# Tuning a minibinder against a DUF6314 protein

The target is a DUF6314 domain-containing protein from Alphaproteobacteria.

Target sequence: MRLAEFEGRWRIDREIDDHLTGQKGRFEGAALFAPVADGLLYSENGVLSLGGQEMRAERRYLWRESGQGAQLLFADGRPFHFVDLTIPQPEASHDCPPDWYEVAYDFTAWPNWHATWHVTGPRKDYTMVSAFSRAGPLPK

Starting binder: LNGMTLKERRQFMKDSRKTIKEVRPEVKELLKKDPNNEIGKALMVLFPEGEVLIDRFLPLENPSAEDPFTKYALSVVNKTVIHVKMVDIMYPR

Structure prediction before any mutation:
Amino acid sequence: MRLAEFEGRWRIDREIDDHLTGQKGRFEGAALFAPVADGLLYSENGVLSLGGQEMRAERRYLWRESGQGAQLLFADGRPFHFVDLTIPQPEASHDCPPDWYEVAYDFTAWPNWHATWHVTGPRKDYTMVSAFSRAGPLPK
Amino acid sequence: LNGMTLKERRQFMKDSRKTIKEVRPEVKELLKKDPNNEIGKALMVLFPEGEVLIDRFLPLENPSAEDPFTKYALSVVNKTVIHVKMVDIMYPR
Repeated sequence: MRLAEFEGRWRIDREIDDHLTGQKGRFEGAALFAPVADGLLYSENGVLSLGGQEMRAERRYLWRESGQGAQLLFADGRPFHFVDLTIPQPEASHDCPPDWYEVAYDFTAWPNWHATWHVTGPRKDYTMVSAFSRAGPLPK
Repeated sequence: LNGMTLKERRQFMKDSRKTIKEVRPEVKELLKKDPNNEIGKALMVLFPEGEVLIDRFLPLENPSAEDPFTKYALSVVNKTVIHVKMVDIMYPR
């Protein structure tokens, strides 16, 4: 895949399973990959629900063009992880001591794709699946 | 009485939903002013300085006390804990 193929608007459906508490969460929202000088600016907004509570949330990452894929950066420019876009199901990790983030992407059903996160630490153990589909009429 | 007015209790309840940046400092300020405050002590179990036992973090589902203040305090603790978790899920470091 190439980074430019992500450009545009997406629908997000994210499911969270907290293995420490047995709680399940859900995020419903939208994302935009907008062109910037060196890649795409990813922004998402929506509503997270967990434990009978709701929170509207927004976040932004830079998907910087980087040879074989995209280097993801936090909004403040710190490195997040790299996505090898030449692999249909790339994997990456993010070391944020004492926590550890692992992600697996699946592009095999493009334009539908998902990312599966496993987040572990002394006080964390959860799985999060973010499912993306194009915002608007789906191709037939 | 436990040293907090009704107005102070109401304000504390409203503040429990603040962003993670604001919740922890507010709990610390409360405990400096009233170290025996049961609401603040319950919150410090969840967000202790230096050592965090967040893997014991569970929603409180059946408080044993029937006192309206105790029920309020446990509700505040539960809501605060869930809110902090929601912020952590959305904003990785």

All binding outcomes here are computed from predicted structures, and nothing is measured.

## The binder's second and third helices

Does Asp55Glu, in the binder's second helix, compromise predicted binding relative to the starting design?

Result: Yes, it does. Asp55 has no stable contact with the target, yet lengthening it by one carbon, with the charge unchanged, leaves the binder without a reliable placement. The contacts don't explain why.

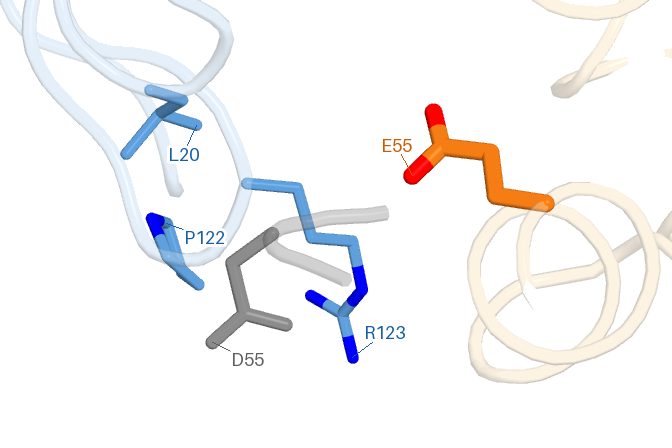
Asp55Glu overlaid on the starting pose near target Leu20, Pro122 and Arg123, with the old side chain gray, the new one orange and target residues blue. Here and below, any dashes link polar atoms that lie close in one sampled model; the text goes by what most predictions agree on, which may be fewer bonds.

If you tried Met86Val in the third helix, what would you anticipate?

Result: A predicted decline. Met86 lies against target Leu48, Leu50, Gln53, Glu54 and Met55. The mutant's docking is uncertain, perhaps because short, branched valine cannot span the surface that a flexible methionine covers.

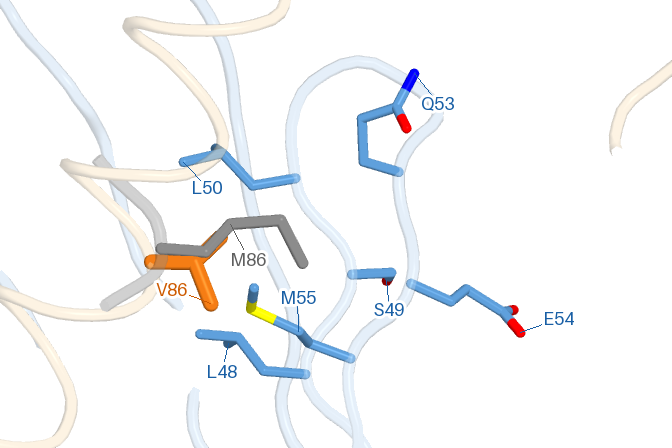
Met86Val beside target Leu48, Leu50, Gln53 and Met55.

Is Ile89Phe, a turn farther along, likely to strengthen binding?

Result: No, it is predicted to weaken it. Ile89 nestles against target Ile16 and Tyr126. Phenylalanine is also hydrophobic, but no convincing complex emerges, suggesting that its broad ring fits this spot poorly.

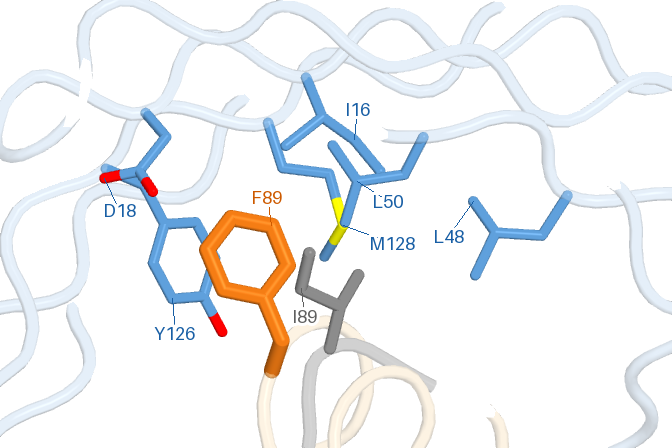
Ile89Phe among target Ile16, Leu48, Tyr126 and Met128.

Assume Met90Asp is introduced at the end of the third helix. Is binding predicted to drop?

Result: Yes, it is. Met90 touches target Phe27, Leu48, Met55, Ala57 and Arg59, and its backbone hydrogen-bonds to Arg59. The mutant has no settled position, plausibly because burying a charge in this largely nonpolar patch is costly.

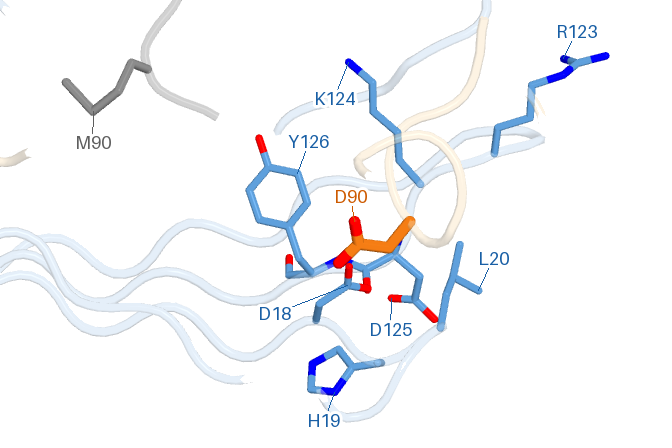
Met90Asp overlaid on the starting pose, with target Asp18, Arg123, Lys124 and Tyr126.

Does Leu53Val, back in the second helix, compromise predicted binding?

Result: Yes, it does. Binder Leu53 makes no lasting target contact, but with valine the docking becomes doubtful. Valine is less comfortable in helices, so the effect could be indirect; the contacts offer no answer.

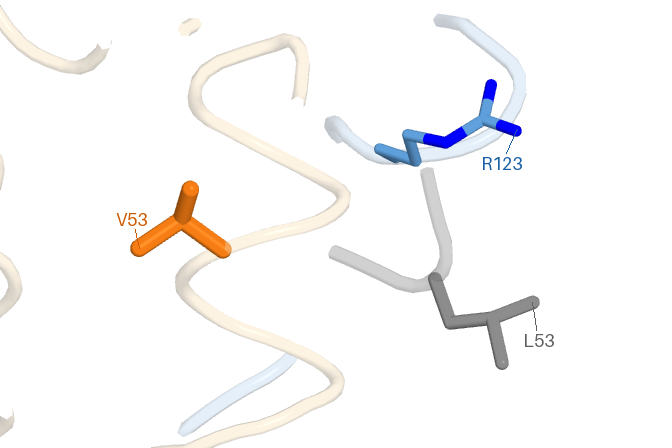
Leu53Val overlaid on the starting pose near target Arg123.

What would you expect from Met90Ala?

Result: A decline in modelled binding. Alanine removes most of the side chain that reaches target Phe27 and Leu48, and the binder loses its clear placement. Since no charge is added, lost hydrophobic packing alone seems enough to hurt.

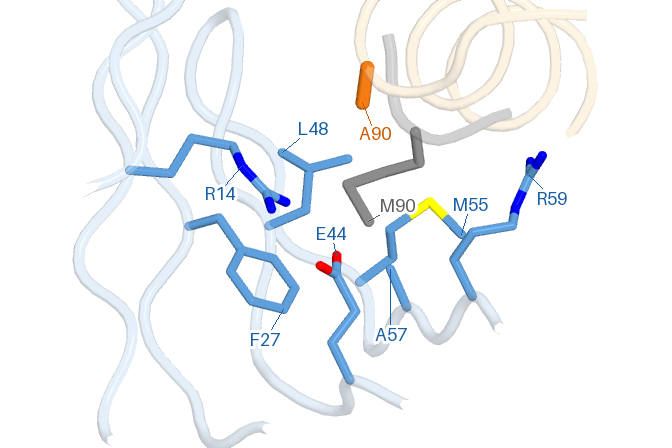
Met90Ala facing target Phe27, Leu48, Ala57 and Arg59.

Is Lys85Asn, in the third helix, likely to strengthen binding?

Result: No, the prediction is weaker binding. Lys85 hydrogen-bonds to target Gln23 and leans on Leu50. The mutant yields no trustworthy arrangement; asparagine can form hydrogen bonds, but probably lacks the reach to do both jobs.

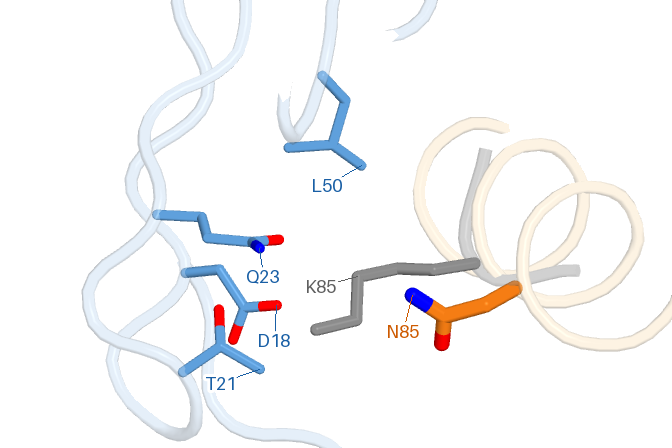
Lys85Asn near target Asp18, Gln23 and Leu50.

Suppose the second helix carries Asp55Ala. Is binding predicted to drop?

Result: Yes, so the starting design remains the current lead. Alanine, like glutamate, leaves the complex poorly defined, although Asp55 has no steady target partner. Aspartate may serve the binder's own structure, but the contacts cannot establish that.

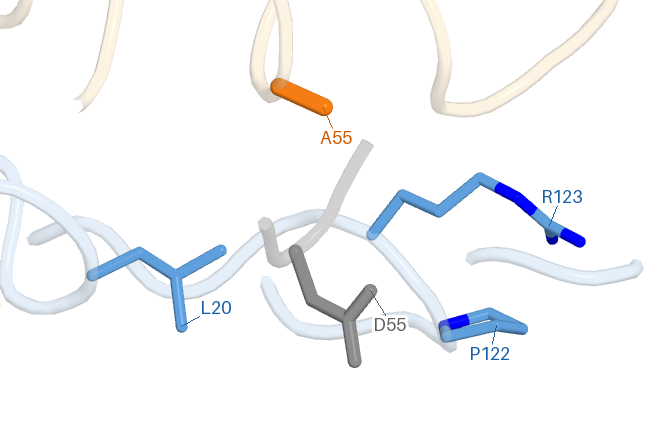
Asp55Ala overlaid on the starting pose near target Leu20, Pro122 and Arg123.

## Where the third helix meets the target's strands

Does Lys79Ala compromise predicted binding relative to the current lead?

Result: No, it's an improvement, and this mutant becomes the current lead. Lys79 rests against target Gln53 and shares a backbone hydrogen bond with it. Alanine keeps the touch without that bond, while binder His83 now both contacts and hydrogen-bonds to Gln53. Trimming the lysine may let the glutamine settle against the histidine.

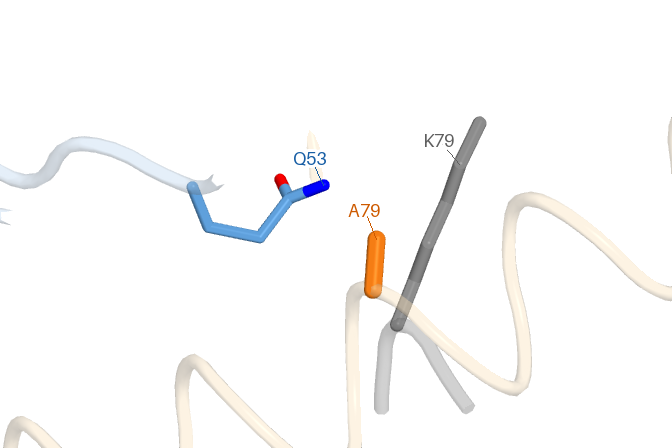
Lys79Ala next to target Gln53.

If you added Lys85Gln to this new lead, what would you anticipate?

Result: A large predicted decline. In the current lead, Lys85 forms a salt bridge with target Asp18 and still touches Leu50. With neutral glutamine, the docking is unresolved. Together with the asparagine result, this suggests that lysine's charge, length or both matter.

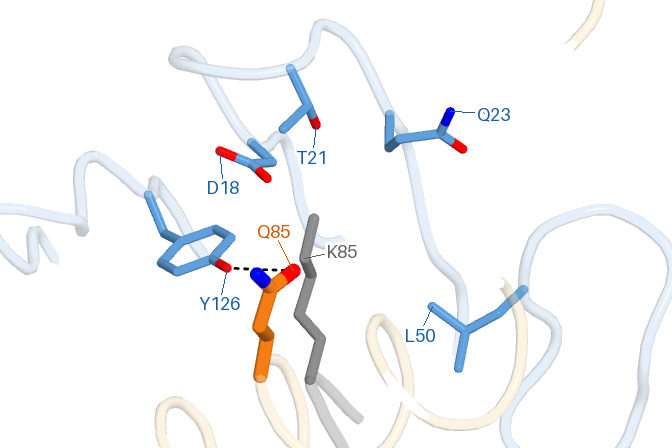
Lys85Gln near target Asp18, Gln23 and Leu50.

Is Met90Asp likely to strengthen binding now that Ala79 is in place?

Result: No, predicted binding is far weaker. Met90 still occupies the patch around target Phe27 and Leu48, and aspartate again leaves no dependable complex. The steeper fall may simply reflect comparison with a better lead.

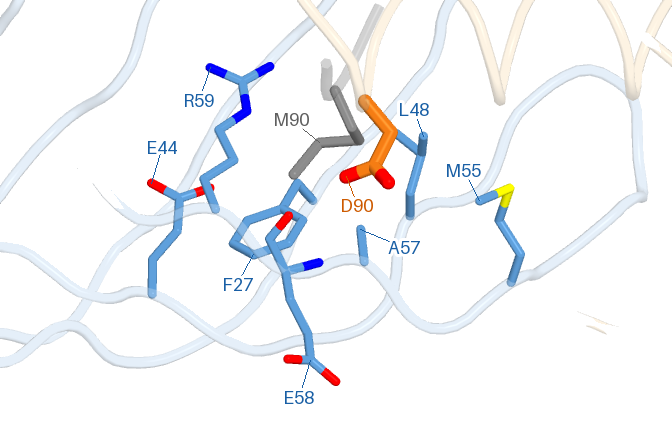
Met90Asp facing target Phe27, Glu44, Leu48 and Arg59.

Assume Met86Ser is introduced. Is binding predicted to drop?

Result: Yes, sharply. Methionine's spread across target Leu48, Leu50 and Met55 gives way to an uncertain placement. Serine is polar and valine is nonpolar, but both are short, which points to reach as the shared problem.

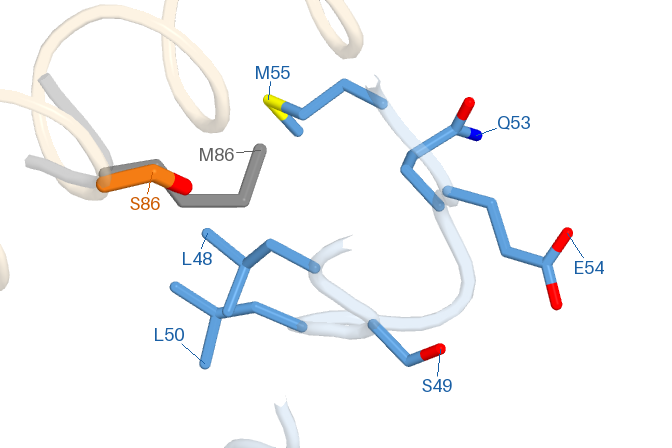
Met86Ser beside target Leu48, Leu50, Gln53 and Met55.

Does Ile89Ser compromise predicted binding?

Result: Yes, severely. Isoleucine supplies a nonpolar surface for target Ile16 and Tyr126, and the serine mutant cannot be positioned with any assurance. A small hydroxyl-bearing side chain probably leaves those residues poorly covered.

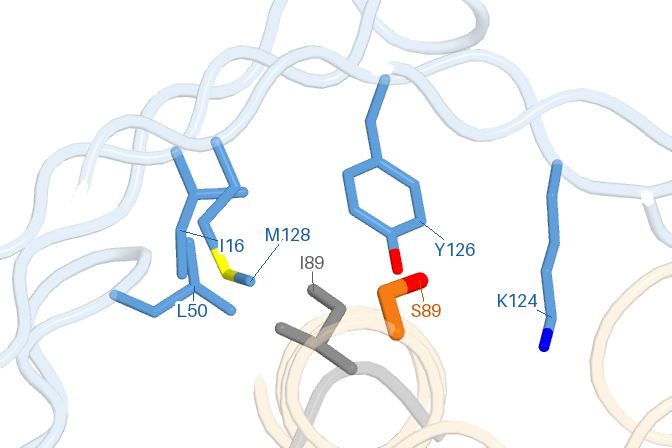
Ile89Ser near target Ile16, Tyr126 and Met128.

What outcome would you anticipate from Ile89Leu?

Result: A large decline in expected binding. Leucine matches isoleucine in size and greasiness but branches one carbon farther out, and even this makes the docking unreliable. The site by target Ile16 and Tyr126 appears to select for shape as well as hydrophobicity.

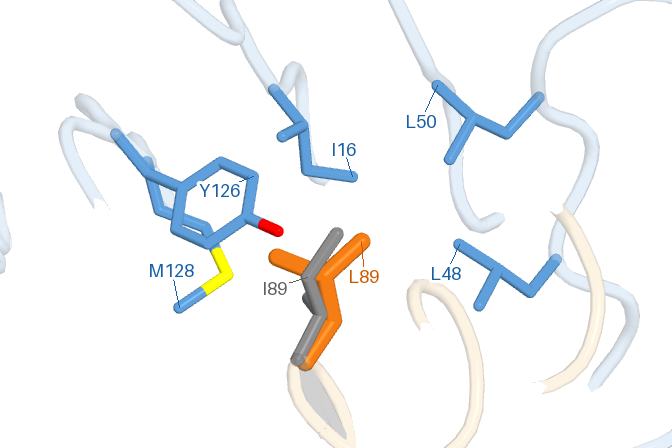
Ile89Leu among target Ile16, Leu48, Leu50 and Tyr126.

Is Met90His likely to strengthen binding?

Result: No, it is predicted to weaken it greatly. Histidine has bulk, but its rigid, polar ring probably cannot follow methionine in among target Phe27, Leu48 and Ala57. As with aspartate and alanine, no clear binding mode remains.

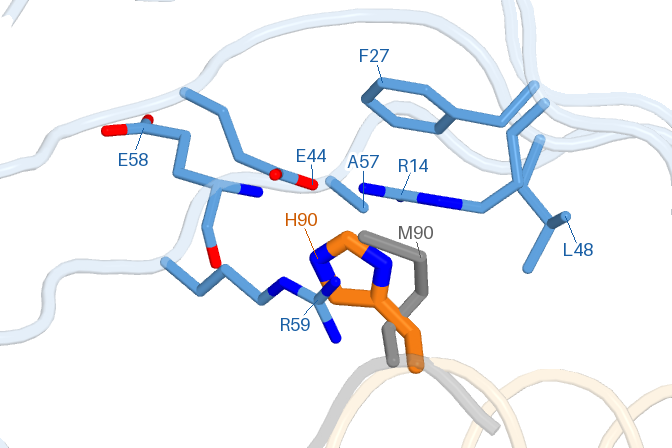
Met90His facing target Phe27, Leu48, Ala57 and Arg59.

## The middle of the third helix

Suppose the binder gains Asn78Asp. Is binding predicted to drop?

Result: No, it is predicted to rise substantially, and this mutant becomes the current lead, keeping Ala79. Neither asparagine nor aspartate contacts the target consistently, so the changes lie elsewhere. In the binder's first helix, Glu26 gains a salt bridge to target Arg123 and Lys33 gains one to target Asp76, although Lys33 also approaches the like charge of target Arg78.

Meanwhile, binder His83 loses its hydrogen bond to target Gln53, and Met86 loses touch with target Leu50. The new charge may adjust how the helices sit, bringing the first toward the target's loops, but that is an inference.

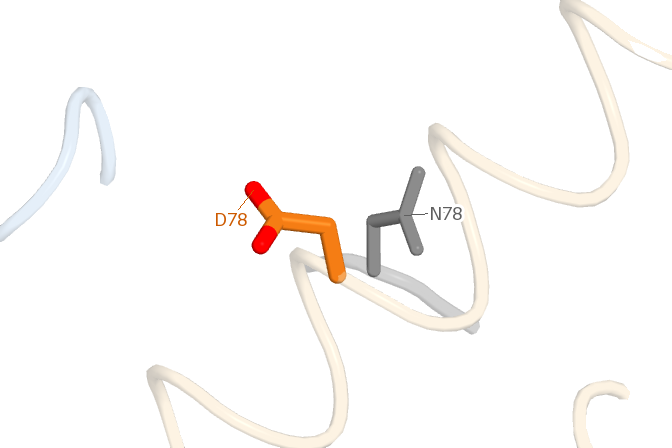
Asn78Asp, with no target residue close enough to be drawn.

Does Ala79Leu compromise predicted binding relative to the current lead?

Result: No, it roughly matches it, and the lead keeps alanine. Ala79 now only grazes target Gln53, whereas leucine makes fuller contact. Binder Met86 regains target Leu50 but loses Ser49, Lys33 escapes the nearby charge of target Arg78, and binder Arg93 loses a salt bridge to target Asp99. These gains and losses may cancel.

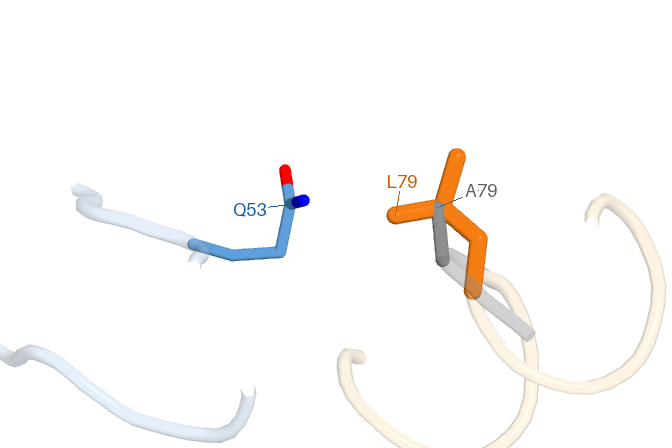
Ala79Leu next to target Gln53.

## The whole interface

The best design is Asn78Asp + Lys79Ala. Its predicted binding is far better than that of the starting design, and its interface is modelled with confidence.

Final binder: LNGMTLKERRQFMKDSRKTIKEVRPEVKELLKKDPNNEIGKALMVLFPEGEVLIDRFLPLENPSAEDPFTKYALSVVDATVIHVKMVDIMYPR

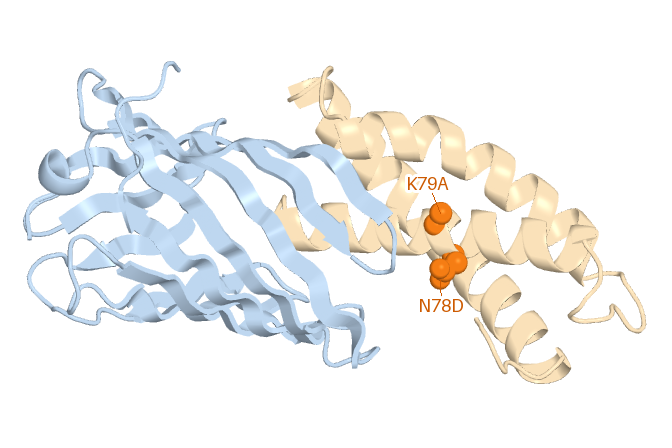
The final complex, with the target pale blue, the binder pale orange and the changed side chains, Asp78 and Ala79, as orange spheres.

The predictions favor a hydrophobic anchor at the end of the binder's third helix, laid across the target's strands. That means a long, flexible methionine at 86 against target Leu48 and Met55, isoleucine at 89 against Ile16 and Tyr126, and methionine at 90 against Phe27, Leu48 and Ala57. Beside them, position 85 does best with a long, positive lysine that reaches target Asp18 and Leu50.

Other modelled contacts surround this anchor, though no mutant tests them directly. Binder Ile82 and His83 flank target Gln53, binder Pro92 sits against the aromatic Phe74, Phe80 and Tyr101, and binder Glu26 and Lys33 pair with opposite charges on the target's loops. The predictions also favor aspartate over asparagine at binder position 78, and alanine over lysine at 79, where leucine does about as well as alanine.

They argue against shortening either anchor methionine or making it polar, reshaping Ile89, and swapping Lys85 for a neutral amide. They also favor keeping binder Leu53 and Asp55, even though neither holds the target directly.